A Small Binder on the Receiver Domain of a Roseiflexus Response Regulator

The site is built around a leucine on a target helix, a greasy side chain that several binder residues share at once. It belongs to a response regulator receiver protein from Roseiflexus, one of a family that takes part in bacterial signalling. The binder is a single chain of 70 residues. Both the structures and the changes in binding described here were computed by structure prediction; nothing was measured in a laboratory.

Target sequence: MDDSTQSALILTVDVNKRNLALLTQVLHQAGYRTLSAATIAALDQALEEPISLALIDVSGFGADIWQRCQRFHERAIPLLVISARQSAALQQASIAYGARGVLVKPVIIRELLGLIRSLLQ

Starting binder: SESVVEEFKRLIQRLAASDDEAEIARLGKRIVEVYRKIQADDSLREQLRRAAAEDPTFARDFPGTLFGQN

Predicted complex (target, then binder):
Amino acid sequence: MDDSTQSALILTVDVNKRNLALLTQVLHQAGYRTLSAATIAALDQALEEPISLALIDVSGFGADIWQRCQRFHERAIPLLVISARQSAALQQASIAYGARGVLVKPVIIRELLGLIRSLLQ
Amino acid sequence: SESVVEEFKRLIQRLAASDDEAEIARLGKRIVEVYRKIQADDSLREQLRRAAAEDPTFARDFPGTLFGQN
């Protein structure tokens, strides 16, 4: 395993700080660096950093989260959306804002990490 | 002695109840470690599914997490 590959900086966004803690541990144990944001303000601050990929659970955020997702698309930063349930509205919004994938809970660690590796190639 | 799934249940319930950032981080680390053990073992995965169905407090707290399903 190449240490330089595992230095990528992944932004995790979720209003639930408990999920941020779980994601942080999953990603850290896989060798990634992480930034966490539980608010739009924290997300805006994190965008000043060299983010390689973003994981965003849009649940609990208002429409403002989608405008922020657009900024990742504009910067060619891969975006994965995490959601508690699948819906046509979620799929349409995710496509419209350039998400590279949607993960429905429960998150399976191997599948998440495989998708991240694929997107960071 | 506490089984792997009983430890996981306790950790999830503690995580759901905590507002302390340092405790949340410590619990998250242990939860992921235990969850990896459960996911690597079919018997433990089945035990987890049963616990989520049969324990009312755990059924309340677990589905809201990254690893839970409603």

That leucine is Leu22 of the target. In the starting model it was covered by Leu15, Ile31, Val32, Leu66 and Phe67 of the binder. Around it, Val26, Val107 and Ile109 of the target extended the greasy surface, while Arg18, Asn19, Gln25 and Lys105 supplied polar or charged edges. The binder's Asp19 formed a salt bridge with target Arg18, and the backbone of its Leu66 hydrogen-bonded to Asn19 and Val107. In each round below, mutations were made to the best design so far, called the baseline.

The first round made Q69K in a binder loop near the chain's end. Gln69 lay against Pro106 of the target. The mutation was predicted to leave binding to the target as it was, and the baseline stayed unchanged. Lys69 rested on the same proline, probably because the carbon chain of either residue can cover it. A hydrogen bond from the binder's Arg36 to target Gln29 disappeared from the model without a visible penalty.

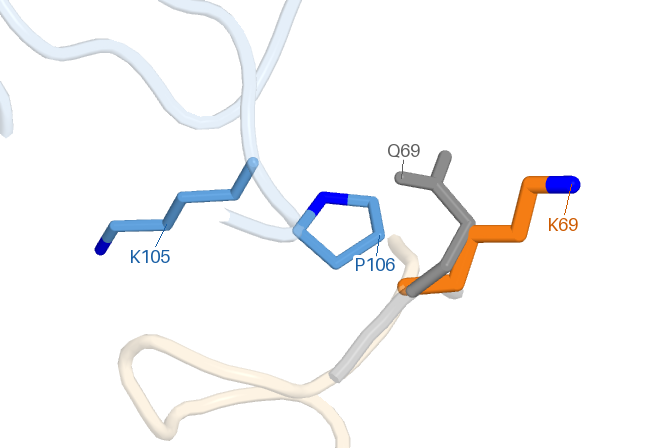
Close-up of Q69K beside target Pro106 and Lys105, with the old side chain in gray, the new one in orange and the target's residues in blue. Throughout, dashed lines are the polar contacts of just the one model drawn; only those that persist from model to model count as bonds in the text.

The next round combined A16L + E33I, on the binder's first and second helices. Ala16 came only lightly near target Arg18, and Glu33 had no steady partner. Judged against the baseline, the pair conferred no predicted change in binding, and it was not carried forward. Leu16 remained at the margin of Arg18 and Ile33 only grazed Gln29. The added greasy surface probably counted for little because so little of it met the target.

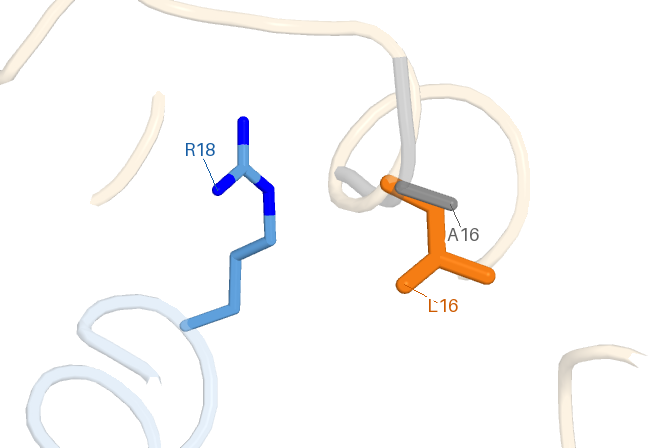
Close-up of A16L, with target Arg18 drawn.

E33R then tested the same helix 2 position with a positive charge, again replacing a Glu33 that held no steady contact. The variant was expected to be on par with the baseline, which was kept. Arg33 found no steady partner either. Together with the previous round, this suggests a position facing away from the main contacts, where the nature of the side chain matters little.

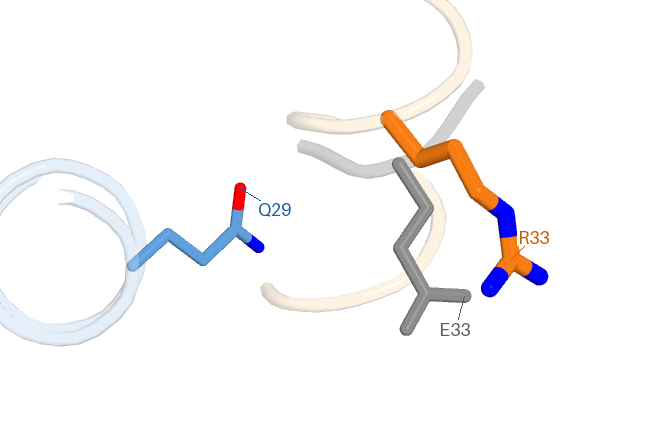
Close-up of E33R, with target Gln29 drawn.

P63R changed a loop residue that had no steady contact with the target. Set against the baseline, the variant's computed binding was found to be superior, and P63R was carried forward. Yet Arg63 did not touch the target itself. Nearby, the binder's Thr65 now rested on Leu22 and its Leu66 reached Asn19, while the Arg36 bond to Gln29 was absent. Losing proline's rigid ring may have let the loop settle differently, but the contacts do not establish this.

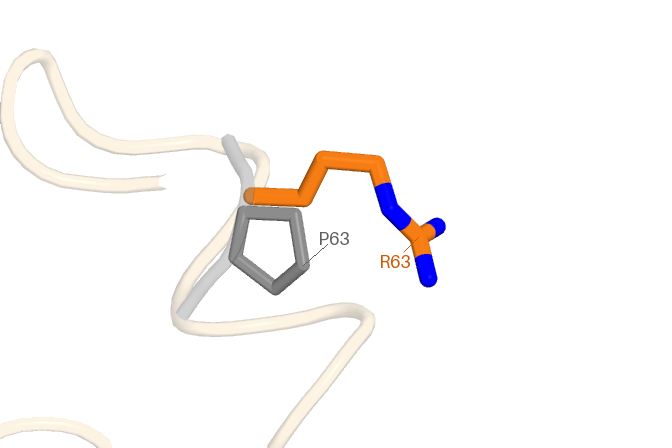
Close-up of P63R, where no target residue is close enough to be drawn.

The following round joined Q39E + G68A + N70D. Gln39, on helix 2, had no steady contact; Gly68 sat lightly near Lys105 and Pro106, and Asn70 near Arg85. With these mutations, the binder's predicted grip on the target was tightened, and all three entered the baseline. Glu39 now covered Ile108 and Ile109, and its side chain hydrogen-bonded to the backbone of Ile109. Asp70 lay against Ala84, Ala68 stayed lightly placed, and the binder's Tyr35 gained a hydrogen bond to the backbone of Val107. The new contacts of Glu39 are a plausible source of the gain, but the three changes were not separated.

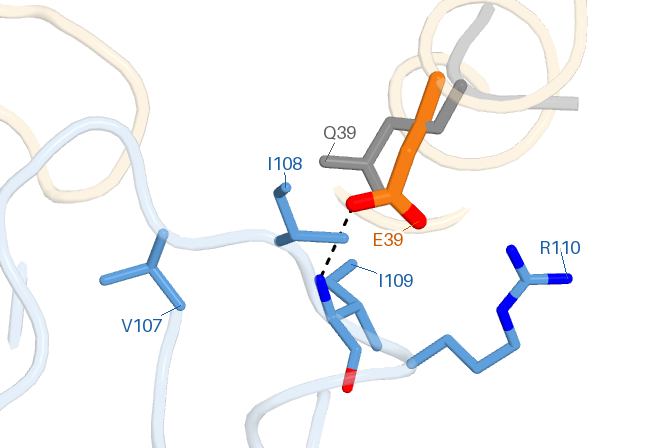
Close-up of Q39E near target Val107, Ile108, Ile109 and Arg110.

A68W placed a large aromatic ring where Ala68 had only light contact with Lys105 and Pro106. Once it was made, the binder was predicted to grip the target far more loosely than the baseline did, so Ala68 was retained. Trp68 gained no firm contact of its own, while Tyr35 lost its bond to Val107 and Asp70 its contact with Ala84. The likely reason is size: the bulky ring seems to have disturbed its surroundings without finding a place to rest.

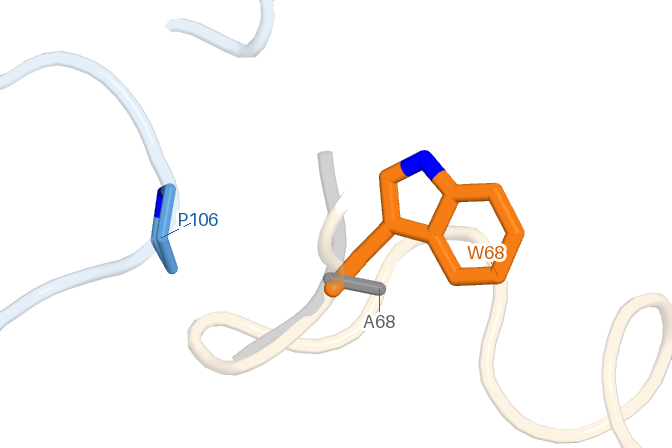
Close-up of A68W, with target Pro106 drawn.

G64E altered a loop glycine whose backbone hydrogen-bonded to Asn19 and Lys105. The mutation was predicted to leave binding essentially as it was, and the baseline stood. The backbone of Glu64 bonded to Asn16 and Asn19 instead. Thr65 gained contact with Leu22, whereas Tyr35 lost its contacts with Val107 and Ile109. The position probably tolerated a new side chain because its work is done by the backbone.

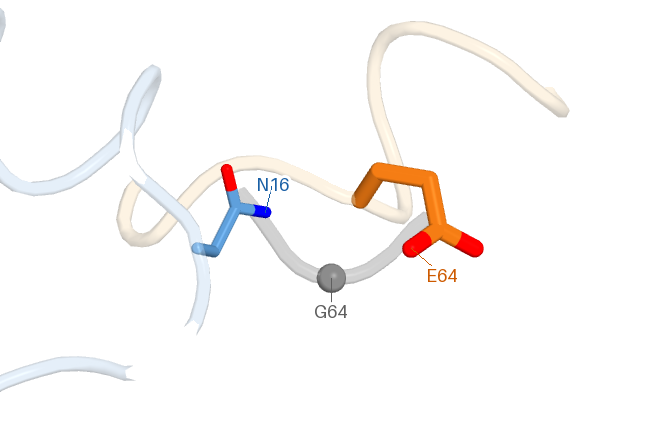
Close-up of G64E, with target Asn16 drawn.

E39K + L66M changed two residues with many contacts. Glu39 covered Ile108 and Ile109 and bonded to the latter's backbone; Leu66 touched Asn19, Leu22, Leu23 and Val107, with backbone bonds to Asn19 and Val107. Judged against the baseline, the pair conferred greatly diminished predicted binding and was dropped. Lys39 had no steady contact. Met66 kept greasy neighbors in Leu22, Leu23, Val26 and Ile109, but both backbone bonds were gone. A new salt bridge between the binder's Glu21 and target Lys17 did not compensate. The losses at both positions fit the result, though their shares cannot be divided.

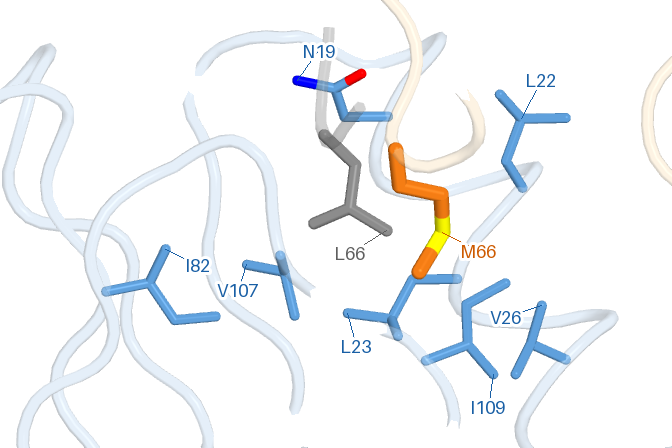
Close-up of L66M among target residues including Asn19, Leu22, Leu23, Val26, Val107 and Ile109.

K29R + E39K paired two helix 2 positions. Lys29 rested on Gln25, and Glu39 had the contacts just described. This variant was expected to bind much more loosely than the baseline, which was retained. Arg29 kept its place on Gln25, but Lys39 again had no steady contact, and Arg36 came away from Ile109. The reversed charge at position 39 is the likelier cause, though this pair alone does not prove it.

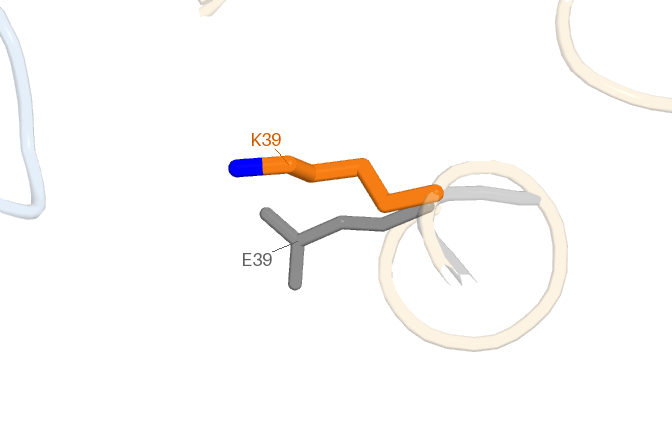
Close-up of E39K, with the old binder laid onto the new pose and no target residue close enough to be drawn.

D19R + A25H + L66D came next. Asp19 was now only lightly near Arg18, Ala25 lightly near Gln25, and Leu66 was in its greasy setting. Set against the baseline, the variant's predicted binding was found to be inferior, and the baseline was kept. Arg19 faced the like charge of Arg18. Asp66 formed a salt bridge with Lys105 and kept its backbone bonds, but it lost Leu22 and Leu23 and sat near the like charges of target Asp14 and Asp57. His25 added little contact. Charge repulsion probably contributed, in a share that cannot be assigned.

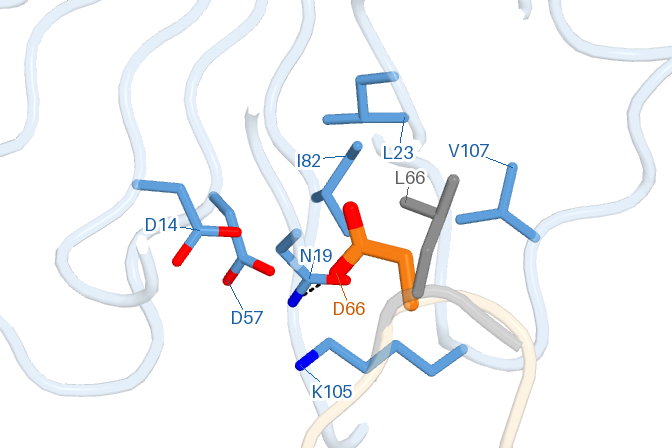
Close-up of L66D near target Asp14, Asp57, Lys105, Asn19 and Val107.

K29E reversed the charge at Lys29, which rested on Gln25. The binder's predicted grip was kept about as it was, and so was the baseline. Glu29 rested on the same glutamine. Since Gln25 is polar but uncharged, it probably gives little preference for either sign.

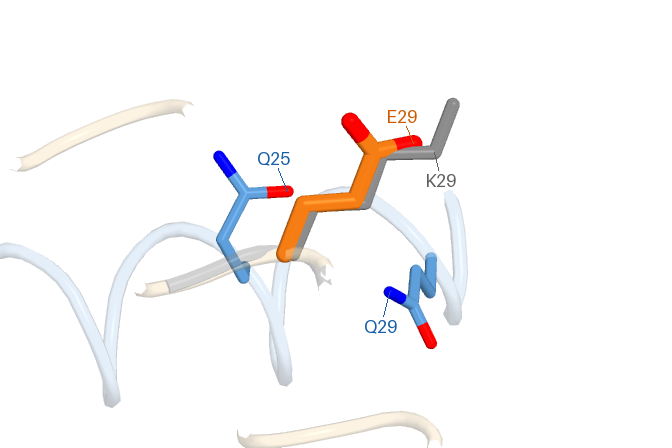
Close-up of K29E, with target Gln25 and Gln29 drawn.

L15A + E39Y + A68V touched three regions. Leu15, on helix 1, covered Arg18 and Leu22 and gave a backbone hydrogen bond to Arg18; Glu39 and Ala68 had the roles already described. Once these mutations were made, the binder was predicted to grip the target far more loosely than the baseline did, and they were dropped. The model gave no dependable placement for the variant, so its contacts cannot explain the result or single out a cause.

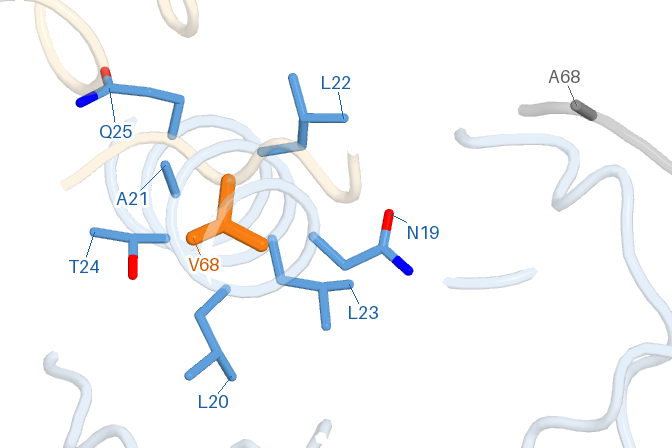
Close-up of A68V, with the variant laid onto the earlier design's pose and target residues including Asn19, Leu22 and Gln25 drawn.

E39N + A68S returned to two of those positions, with Glu39 on Ile108 and Ile109 and Ala68 lightly near Lys105 and Pro106. The pair was predicted to weaken binding to the target, and the baseline was retained. Asn39 only brushed Ile108 and lost the bond to the backbone of Ile109, while Ser68 stayed as lightly placed as alanine. The shorter, uncharged side chain at position 39 is a likely contributor.

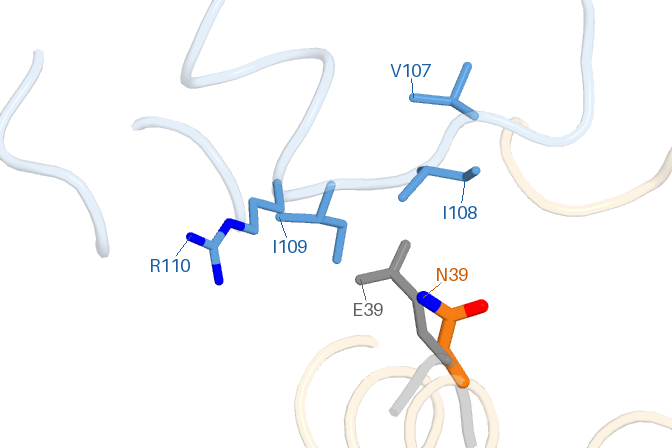
Close-up of E39N near target Val107, Ile108, Ile109 and Arg110.

L15F + F67I + A68K changed Leu15 on Arg18 and Leu22, Phe67 on Leu22 and Ile109, and the lightly placed Ala68. Judged against the baseline, the trio conferred greatly diminished predicted binding and was not kept. Phe15 preserved the old contacts. Ile67 held Ile109 but lost Leu22, perhaps because it is smaller than phenylalanine. Lys68 gained contact with Pro106 and Ile108 and a backbone bond to Val107, yet Glu39 lost its bond to Ile109. No single mutation can be blamed.

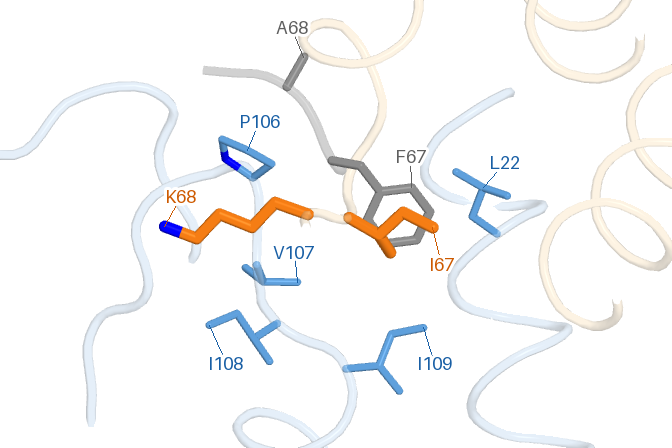
Close-up of F67I and A68K near target Leu22, Pro106, Val107, Ile108 and Ile109.

G28A + Y35Q changed two helix 2 residues. Gly28 lay lightly near Leu22 and Gln25; Tyr35 covered Ile109 and hydrogen-bonded to the backbone of Val107. The variant was expected to bind more tightly than the baseline, and both mutations were carried forward. Ala28 now rested on Ala21 and Leu22, a small greasy contact that may have helped. Gln35 kept Ile109 but not the bond to Val107, so that bond was evidently not essential in the model. The two effects were not separated.

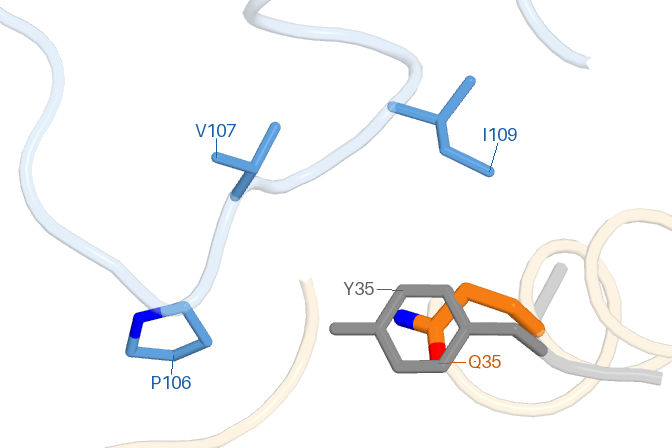
Close-up of Y35Q near target Pro106, Val107 and Ile109.

V32N + T65H altered Val32, which covered Leu22, Gln25 and Val26, and Thr65, which lightly touched Asn19, Leu22 and Lys105. Set against the baseline, the variant's predicted binding was found to be far inferior, and the baseline stood. Asn32 hydrogen-bonded to the backbone of Leu22 but kept only Val26 as a packing partner. His65 settled on Leu22, while Gln35 and Arg36 left Ile109 and Glu39 left Ile108. A polar group in a greasy setting is a likely part of the cause, though His65 may share it.

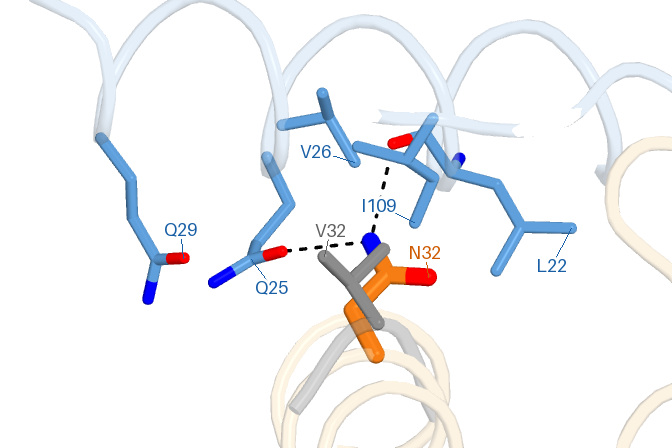
Close-up of V32N near target Leu22, Gln25, Val26, Gln29 and Ile109.

The best design overall was therefore the one carrying P63R + Q39E + G68A + N70D + G28A + Y35Q, predicted to bind far better than the starting binder.

Final binder: SESVVEEFKRLIQRLAASDDEAEIARLAKRIVEVQRKIEADDSLREQLRRAAAEDPTFARDFRGTLFAQD

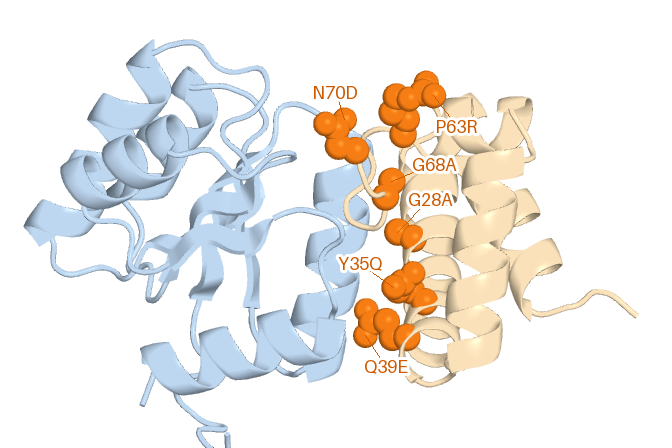
The whole final complex, with the target in pale blue, the binder in pale orange and the side chains that differ from the start as orange spheres.

The predictions favor a binder that covers Leu22 and its greasy neighbors with well-fitted side chains. Leu15, Val32, Leu66 and Phe67 of the binder carry much of this surface, as does Ile31, which was never varied. Replacements at the four tested positions all came in weaker combinations, so the case for each original residue is suggestive. Leucine at 66 also fits a place where backbone bonds reach Asn19 and Val107; aspartate kept those bonds, but not the contacts with Leu22 and Leu23.

At position 39 the predictions favor glutamate, which reaches Ile108, Ile109 and the latter's backbone. Lysine, asparagine and tyrosine all appeared in weaker variants, always with other mutations. Position 28 suits a small alanine, and position 35 can use glutamine on Ile109. Position 68 is best kept small: tryptophan alone was predicted to be costly. Near Arg18, an acidic residue at 19 is the sensible choice, and Asp70 forms a salt bridge with Arg85 in the final model. Arg63 helped on its own for reasons the contacts leave unclear.

Positions 29, 33, 64 and 69 tolerated the single changes tried, so they offer room for other needs. What to avoid, on this evidence, is bulk at 68, positive charge facing Arg18, and polar or acidic side chains where the binder should cover Leu22.